Researcher: The target is a DUF59 domain-containing protein from a Candidatus Bathyarchaeota archaeon: MFLQTRWFEAYRQEYMRPEKNMRGGEESMSMEYDVLSKAREAASGVVDPEIGLTLGELNLIKDVRREDDSIVVEFIATTPFCPLGEVLALMVRDAVKEAVKGEKVLVYIRKHLNEEGINERVNRDQ

The starting antibody Fv is: VH: EVKLVESGGGLVQPGGSLRLACATSGFDFDSYVMSWVRQPPGKALEWLGFILTESSGSTTEYSASVKGRFTISRDNSQSSLYLQMNTLRAEDSATYYCARFDVGVIYELKYWGQGTLVTVSA VL: DIVMTQSPSSLAVSAGEKVTMNCKSSQSFYYKFYKKYDLAWYQQKPGQSPKLLIYWASTRASGVPDRFTGSGSGTDFALTISSVQAEDLAVYYCKQKYDLITFGGGTKLEIK

Co-folded model of the target and the binder:
Amino acid sequence: MFLQTRWFEAYRQEYMRPEKNMRGGEESMSMEYDVLSKAREAASGVVDPEIGLTLGELNLIKDVRREDDSIVVEFIATTPFCPLGEVLALMVRDAVKEAVKGEKVLVYIRKHLNEEGINERVNRDQ
Amino acid sequence: EVKLVESGGGLVQPGGSLRLACATSGFDFDSYVMSWVRQPPGKALEWLGFILTESSGSTTEYSASVKGRFTISRDNSQSSLYLQMNTLRAEDSATYYCARFDVGVIYELKYWGQGTLVTVSA
Amino acid sequence: DIVMTQSPSSLAVSAGEKVTMNCKSSQSFYYKFYKKYDLAWYQQKPGQSPKLLIYWASTRASGVPDRFTGSGSGTDFALTISSVQAEDLAVYYCKQKYDLITFGGGTKLEIK
């Protein structure tokens, strides 16, 4: 039912991301690849409590990357009006921080009416 | 004080085009999702579409009644919202409002302009 | 598309009377996590822009008098004005934003 709304259709992305682009054939890069893979797995495993599916199953994890000292996770709201936007962003942040302990983690929700406010609050204490 | 002021309404022939503007002040326009809503004389309100922020890619969504004919855009440097209306029909005759979604009321349309009248007539 | 059906289309009452108007939707707008229905009521006085009255089916927006009460569940919602005043002359619209955005057809309230 919710998955059939035009909001969800408008924000849909491909479920699977090619893993091969993260491996340049250098074995010295394997530890960073492992960290980013753990972060992506953690973010993808977060369950949306309204839908009962993970963000990975919904294909809502837009990107997971290293920027400077930080692991950055971007995900897309299921609707621009999602009342759970901040809750989901906090769940992603906490799941990724637990999976990659010792790393600074920044989480960004996209395509949400209040993304700037949410992103500021979720990332403020880091 | 939040202000929304629509302009650009008028008389246009069927098949014609018209561009509406919504000049805003009193808030950080760049941070808000904006919407257009119309109301034919004596009839119900009809939502037309919205446009996300520039940081979200200025993505638009439209009602089925105007999709493909109307285009919403924004110019953050001018704090202005626009509605380009093409292939106008008699049923597009209405007062056109711009409105702002507000987080404090769980993304309802809290602020509205006073409207601009569009009349499509031969 | 989601259909929002309001009834009656119009009514007239004397000042001080209680009024209830209805909004039926073609589907539920329930958010399980917050235990809230995502339904809003708007008031439009003659010659004016719409004004938000109620959101989440029963929560009054700031500055809305407490004589306005939103209620309902499932697909059936109501707006009640406990003691109608002359300034309540308006058309009242329900609205959903669960799948796109749709307003109801409106209920026109007149004061005798």

How does it sit?

Modeller: Heavy-chain Phe50 and Tyr107, with light-chain CDR-L3, cover target Trp7, Phe81 and Leu113. CDR-L1 lies against the target loops carrying Glu50 and Pro83, while CDR-H2 reaches target Lys111 and Glu115. Numbering runs sequentially along each chain, without an antibody scheme. All structures and binding outcomes here are computed, not measured.

Researcher: What happens in the first trial, heavy-chain I106Q + light-chain Y34L?

Modeller: The modelled interaction gets stronger, and this becomes the parent sequence. In CDR-H3, Ile106 has no stable contact, whereas glutamine's amide hydrogen-bonds to the backbone of target Phe81. In CDR-L1, Leu34 still rests on target Pro83 and Leu84, trading tyrosine's hydrogen bond to the Pro83 backbone for a backbone bond to target Glu50. This trial alone cannot apportion the credit.

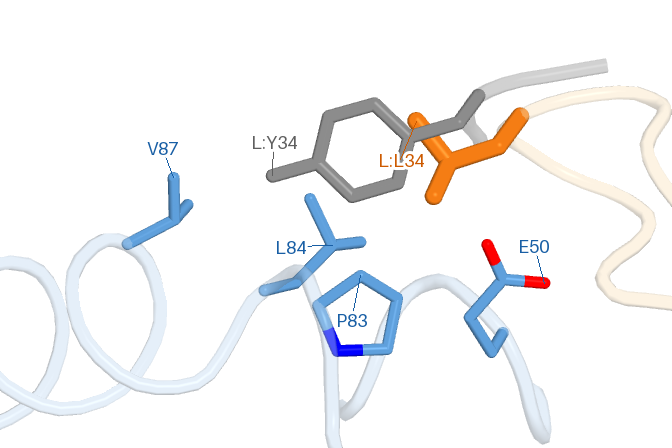
Light-chain Y34L, old side chain gray and new orange, with target Glu50, Pro83, Leu84 and Val87 in blue. Dashes in these pictures mark polar contacts in a single prediction; the description keeps to bonds found in a majority of the models.

Researcher: And heavy-chain Y107K, in CDR-H3?

Modeller: It is a poorer predicted binder, so tyrosine stays. The ring spans target Phe81, His112, Leu113 and Asn114, while lysine reaches only Leu113, and heavy-chain Gln106 loses its hydrogen bond. A slender, charged side chain probably cannot cover this broad patch.

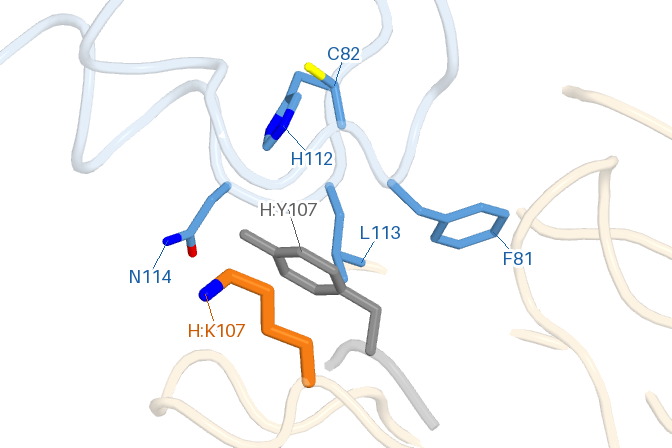
Heavy-chain Y107K with target Phe81, His112, Leu113 and Asn114.

Researcher: What about light-chain D99S, in CDR-L3?

Modeller: Predicted binding weakens, and the mutation is dropped. Aspartate touches target Thr5 and holds Arg6 through a salt bridge and a hydrogen bond to its backbone. Short, neutral serine keeps none of this. The pose shifts, and heavy-chain Phe50 and Glu61 leave target Trp7, suggesting that aspartate helps position the antibody.

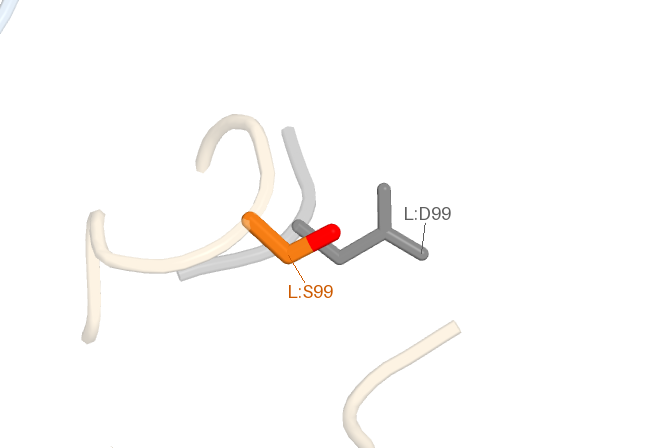
Light-chain D99S, with the old binder overlaid on the new pose and no target residue near enough to draw.

Researcher: How does heavy-chain L52N + light-chain Y98M fare?

Modeller: The modelled interaction is about the same, and neither is kept. In CDR-H2, Asn52 gives up leucine's packing against target Lys111 and Leu113. In CDR-L3, Met98 contacts target Phe2 instead of Thr5 and preserves the backbone hydrogen bond to Trp7. The two could be individually neutral or could offset each other.

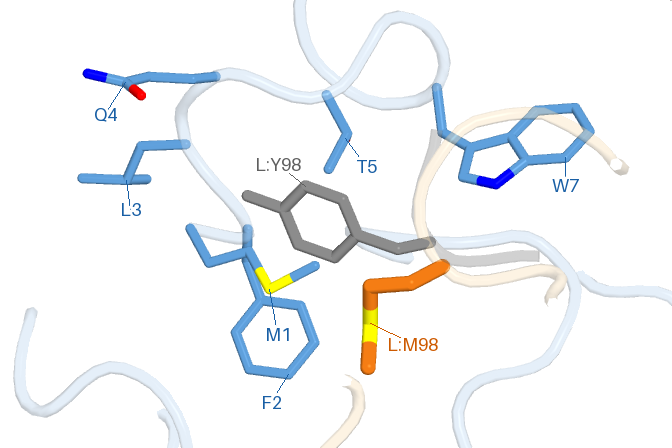
Light-chain Y98M with target residues including Phe2, Thr5 and Trp7.

Researcher: What does heavy-chain F50G do in CDR-H2?

Modeller: It makes a far poorer predicted binder and is discarded. Phenylalanine nestles among target Trp7, Pro80, Phe81 and Leu113, and glycine loses them all. Heavy-chain Leu52 and Phe101 also shed packing, so the ring likely supports a larger hydrophobic cluster.

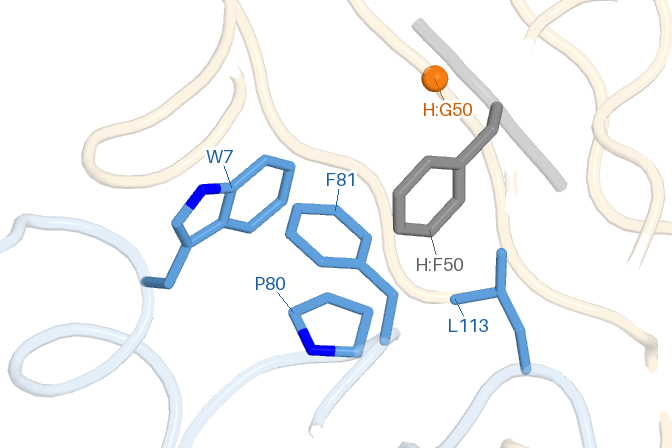
Heavy-chain F50G with target Trp7, Pro80, Phe81 and Leu113.

Researcher: And light-chain L100I, in CDR-L3?

Modeller: Predicted binding hardly changes, so the parent sequence stands. Both isomers lie against target Arg6 and Trp7. Light-chain Asp99 loses its salt bridge and light-chain Lys32 its packing against target Glu50, at no evident net cost.

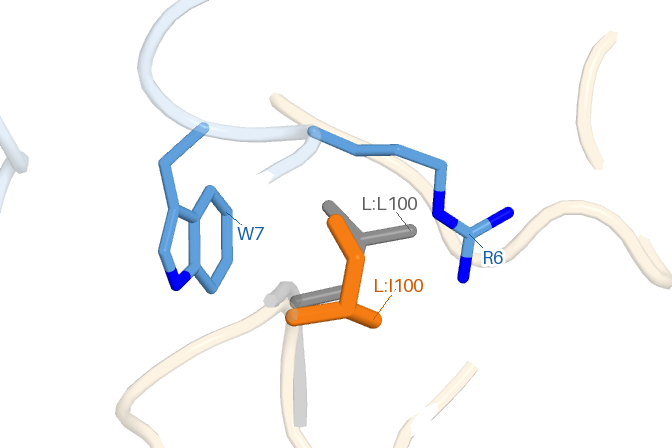
Light-chain L100I with target Arg6 and Trp7.

Researcher: What about light-chain L100G?

Modeller: This is a better predicted binder and becomes the parent sequence. Glycine only grazes target Arg6 and Trp7, and the same contacts disappear elsewhere as with isoleucine, so contacts do not explain the gain. Glycine's backbone freedom may let the loop settle more comfortably.

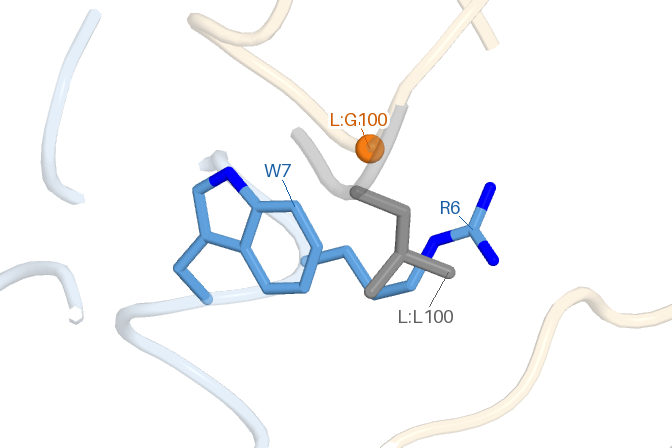
Light-chain L100G with target Arg6 and Trp7.

Researcher: What comes of light-chain Y30T + L34N, in CDR-L1?

Modeller: The modelled interaction gets much weaker, and both are dropped. Position 30 has no lasting target contact either way. Leu34 touches target Pro83 and bonds through its backbone to Glu50, whereas polar asparagine merely brushes that surface. Losing this nonpolar contact may hurt, but Tyr30 could also be supporting the loop's shape.

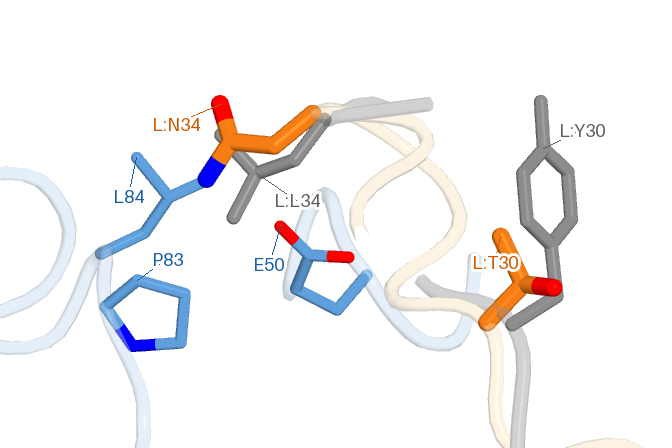
Light-chain Y30T + L34N with target Glu50, Pro83 and Leu84.

Researcher: And heavy-chain S56K + light-chain K32E?

Modeller: The pair gives a far poorer predicted binder and is not kept. In CDR-H2, Lys56 replaces serine's hydrogen bond to target Glu115 with a salt bridge, but approaches the target's positive Arg110. In CDR-L1, Glu32 retains the backbone bond to target Glu50 while bringing another acid to that area. Repulsion at either site could be responsible.

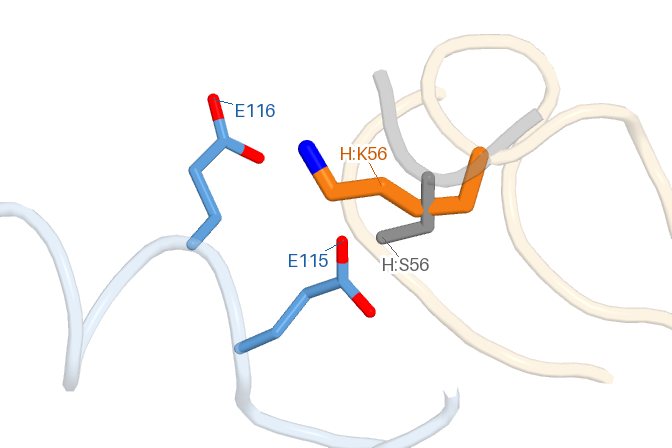
Heavy-chain S56K with target Glu115 and Glu116.

Researcher: How does light-chain I101L do, in CDR-L3?

Modeller: The prediction stays level, and isoleucine remains. It sits against target Trp7 and Phe81, which leucine only skims, so snug packing here seems dispensable.

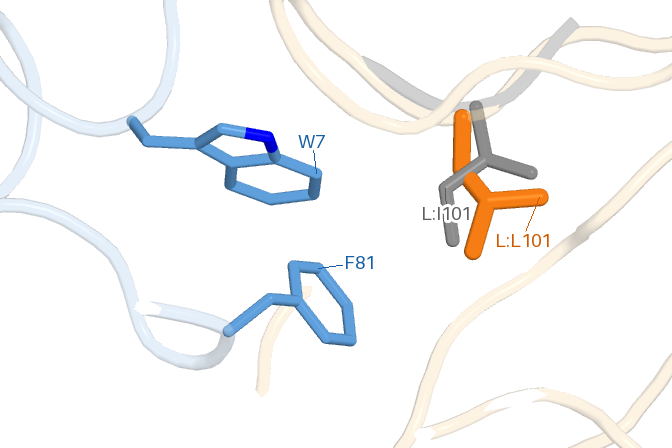
Light-chain I101L with target Trp7 and Phe81.

Researcher: And a ring there, light-chain I101F?

Modeller: Modelled binding is again similar, leaving the parent sequence unchanged. Phenylalanine keeps target Phe81 but loses Trp7, which also parts from heavy-chain Glu61. The position apparently tolerates several hydrophobic shapes.

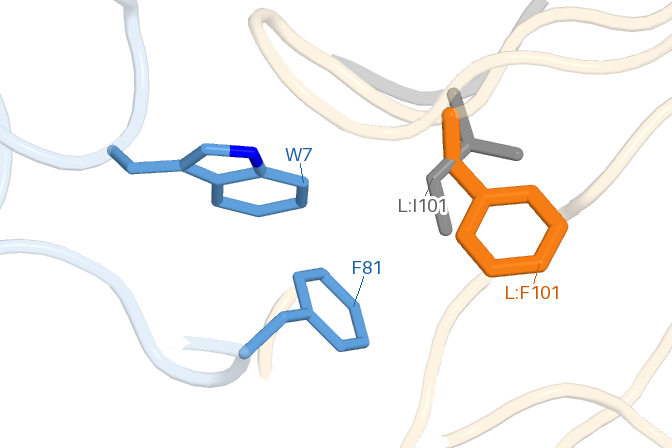
Light-chain I101F with target Trp7 and Phe81.

Researcher: What about light-chain F33Y, in CDR-L1?

Modeller: It is a comparable predicted binder and is not carried forward. Either ring covers target Pro49, Glu50 and Leu84, with the same backbone bond to Glu50. The added hydroxyl finds no evident partner.

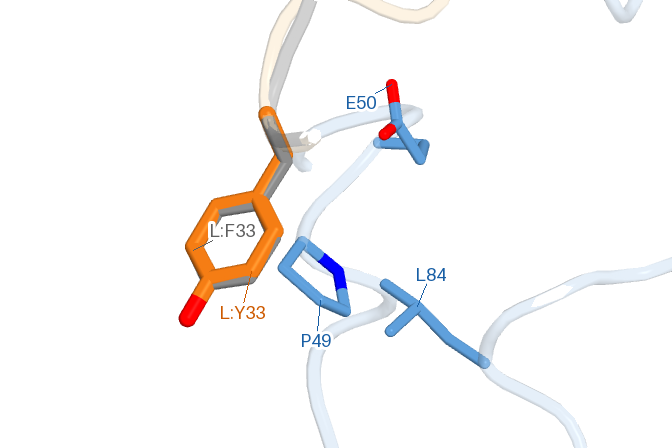
Light-chain F33Y with target Pro49, Glu50 and Leu84.

Researcher: What happens with the reversion, heavy-chain Q106I?

Modeller: The modelled interaction gets weaker, so glutamine stays. Isoleucine's side chain cannot hydrogen-bond to the backbone of target Phe81, and heavy-chain Ser55 also loses its bond to target Glu116. This isolates half of the first trial and suggests that glutamine contributes in its own right.

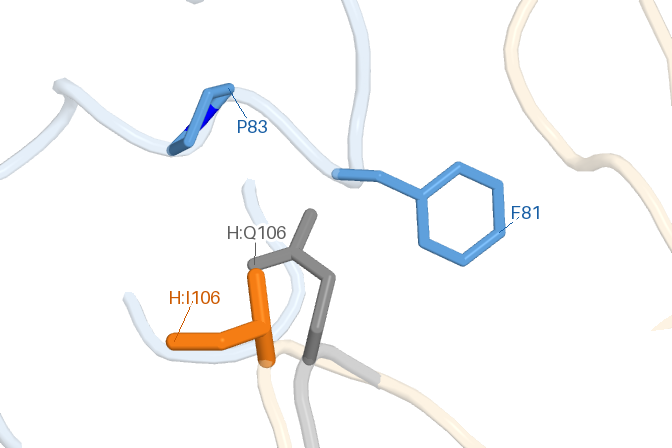
Heavy-chain Q106I with target Phe81 and Pro83.

Researcher: And light-chain K32R?

Modeller: Predicted strength holds steady, and lysine is retained. Arginine preserves the positive charge and the backbone bond to target Glu50, adding a hydrogen bond to that residue's backbone without apparent benefit.

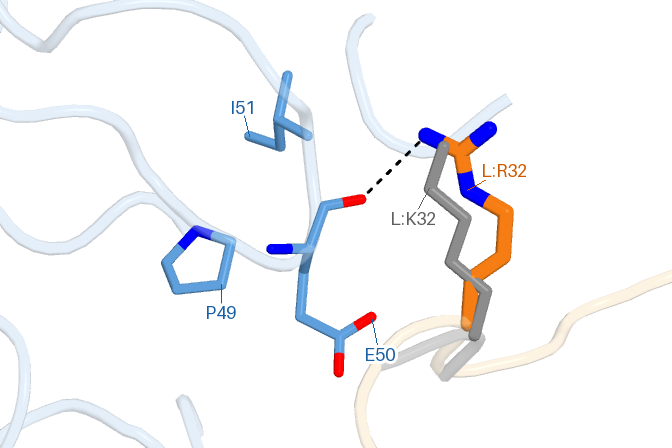
Light-chain K32R with target Pro49, Glu50 and Ile51.

Researcher: How about heavy-chain F50L + T59V, in CDR-H2?

Modeller: That is a poorer predicted binder, so both are set aside. Leu50 reaches target Trp7 but misses Pro80 and Phe81. Val59 still touches target Lys111 but lacks the hydroxyl that hydrogen-bonds to it. Reduced coverage at position 50 fits the glycine result, though either mutation could contribute.

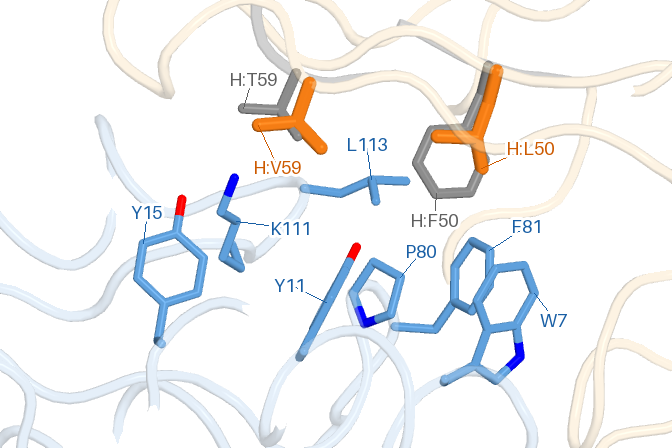
Heavy-chain F50L + T59V with target residues including Trp7, Pro80, Phe81 and Lys111.

Researcher: What does light-chain W56V do, in CDR-L2?

Modeller: It weakens the modelled interaction, and tryptophan stays. The large indole reaches target Pro83, while valine falls short. Heavy-chain Gln106 also loses its bond to target Phe81, so tryptophan may help hold that glutamine in place.

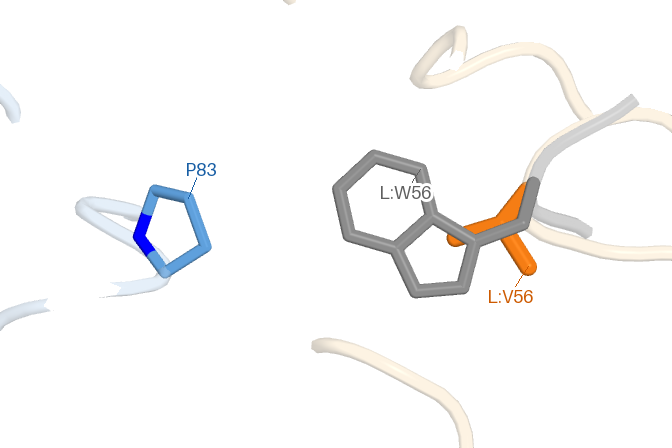
Light-chain W56V with target Pro83.

Researcher: And heavy-chain V33A, in CDR-H1?

Modeller: The modelled interaction gets stronger, and alanine enters the parent sequence. Both residues contact target Leu113, leaving the gain unexplained by contacts. A smaller side chain may simply fit with less crowding.

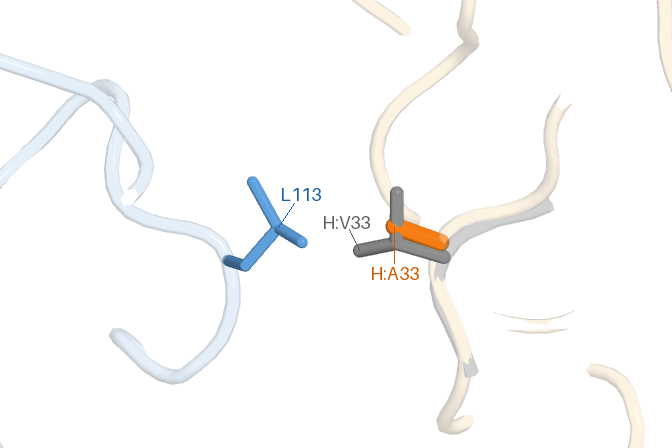
Heavy-chain V33A with target Leu113.

Researcher: Which design is best overall?

Modeller: The one carrying heavy-chain V33A + I106Q and light-chain Y34L + L100G: VH: EVKLVESGGGLVQPGGSLRLACATSGFDFDSYAMSWVRQPPGKALEWLGFILTESSGSTTEYSASVKGRFTISRDNSQSSLYLQMNTLRAEDSATYYCARFDVGVQYELKYWGQGTLVTVSA VL: DIVMTQSPSSLAVSAGEKVTMNCKSSQSFYYKFLKKYDLAWYQQKPGQSPKLLIYWASTRASGVPDRFTGSGSGTDFALTISSVQAEDLAVYYCKQKYDGITFGGGTKLEIK

It is a far better predicted binder than the starting design, with moderate confidence in its modelled interface.

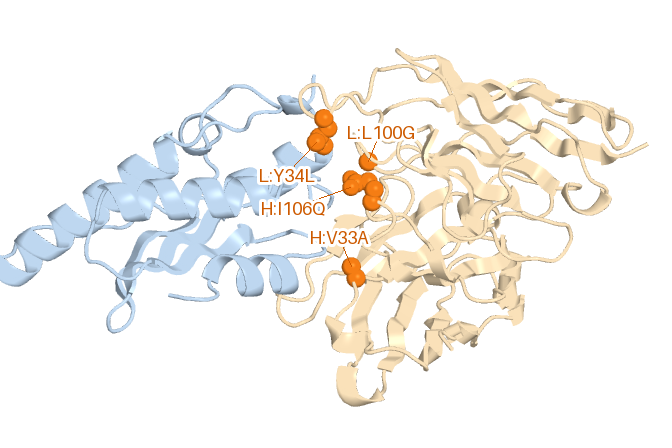
The final complex, target pale blue and binder pale orange, with side chains that differ from the start as orange spheres.

Researcher: What does this target want from a binder?

Modeller: The predictions favor aromatic cover over target Trp7, Phe81, Pro83 and Leu113, supplied by heavy-chain Phe50 and Tyr107 and light-chain Trp56. They also favor polar side chains that reach the target's backbone: heavy-chain Gln106 at Phe81 and light-chain Asp99 at Arg6. Small residues are preferred at heavy-chain 33 and light-chain 100, while light-chain 33 accepts either ring tried and light-chain 101 accepts varied hydrophobic residues.

They argue against replacing the three covering aromatics with smaller or charged residues. Less certainly, because the mutations come in pairs, they discourage a small polar residue at light-chain 34 and like charges near target Arg110 or Glu50.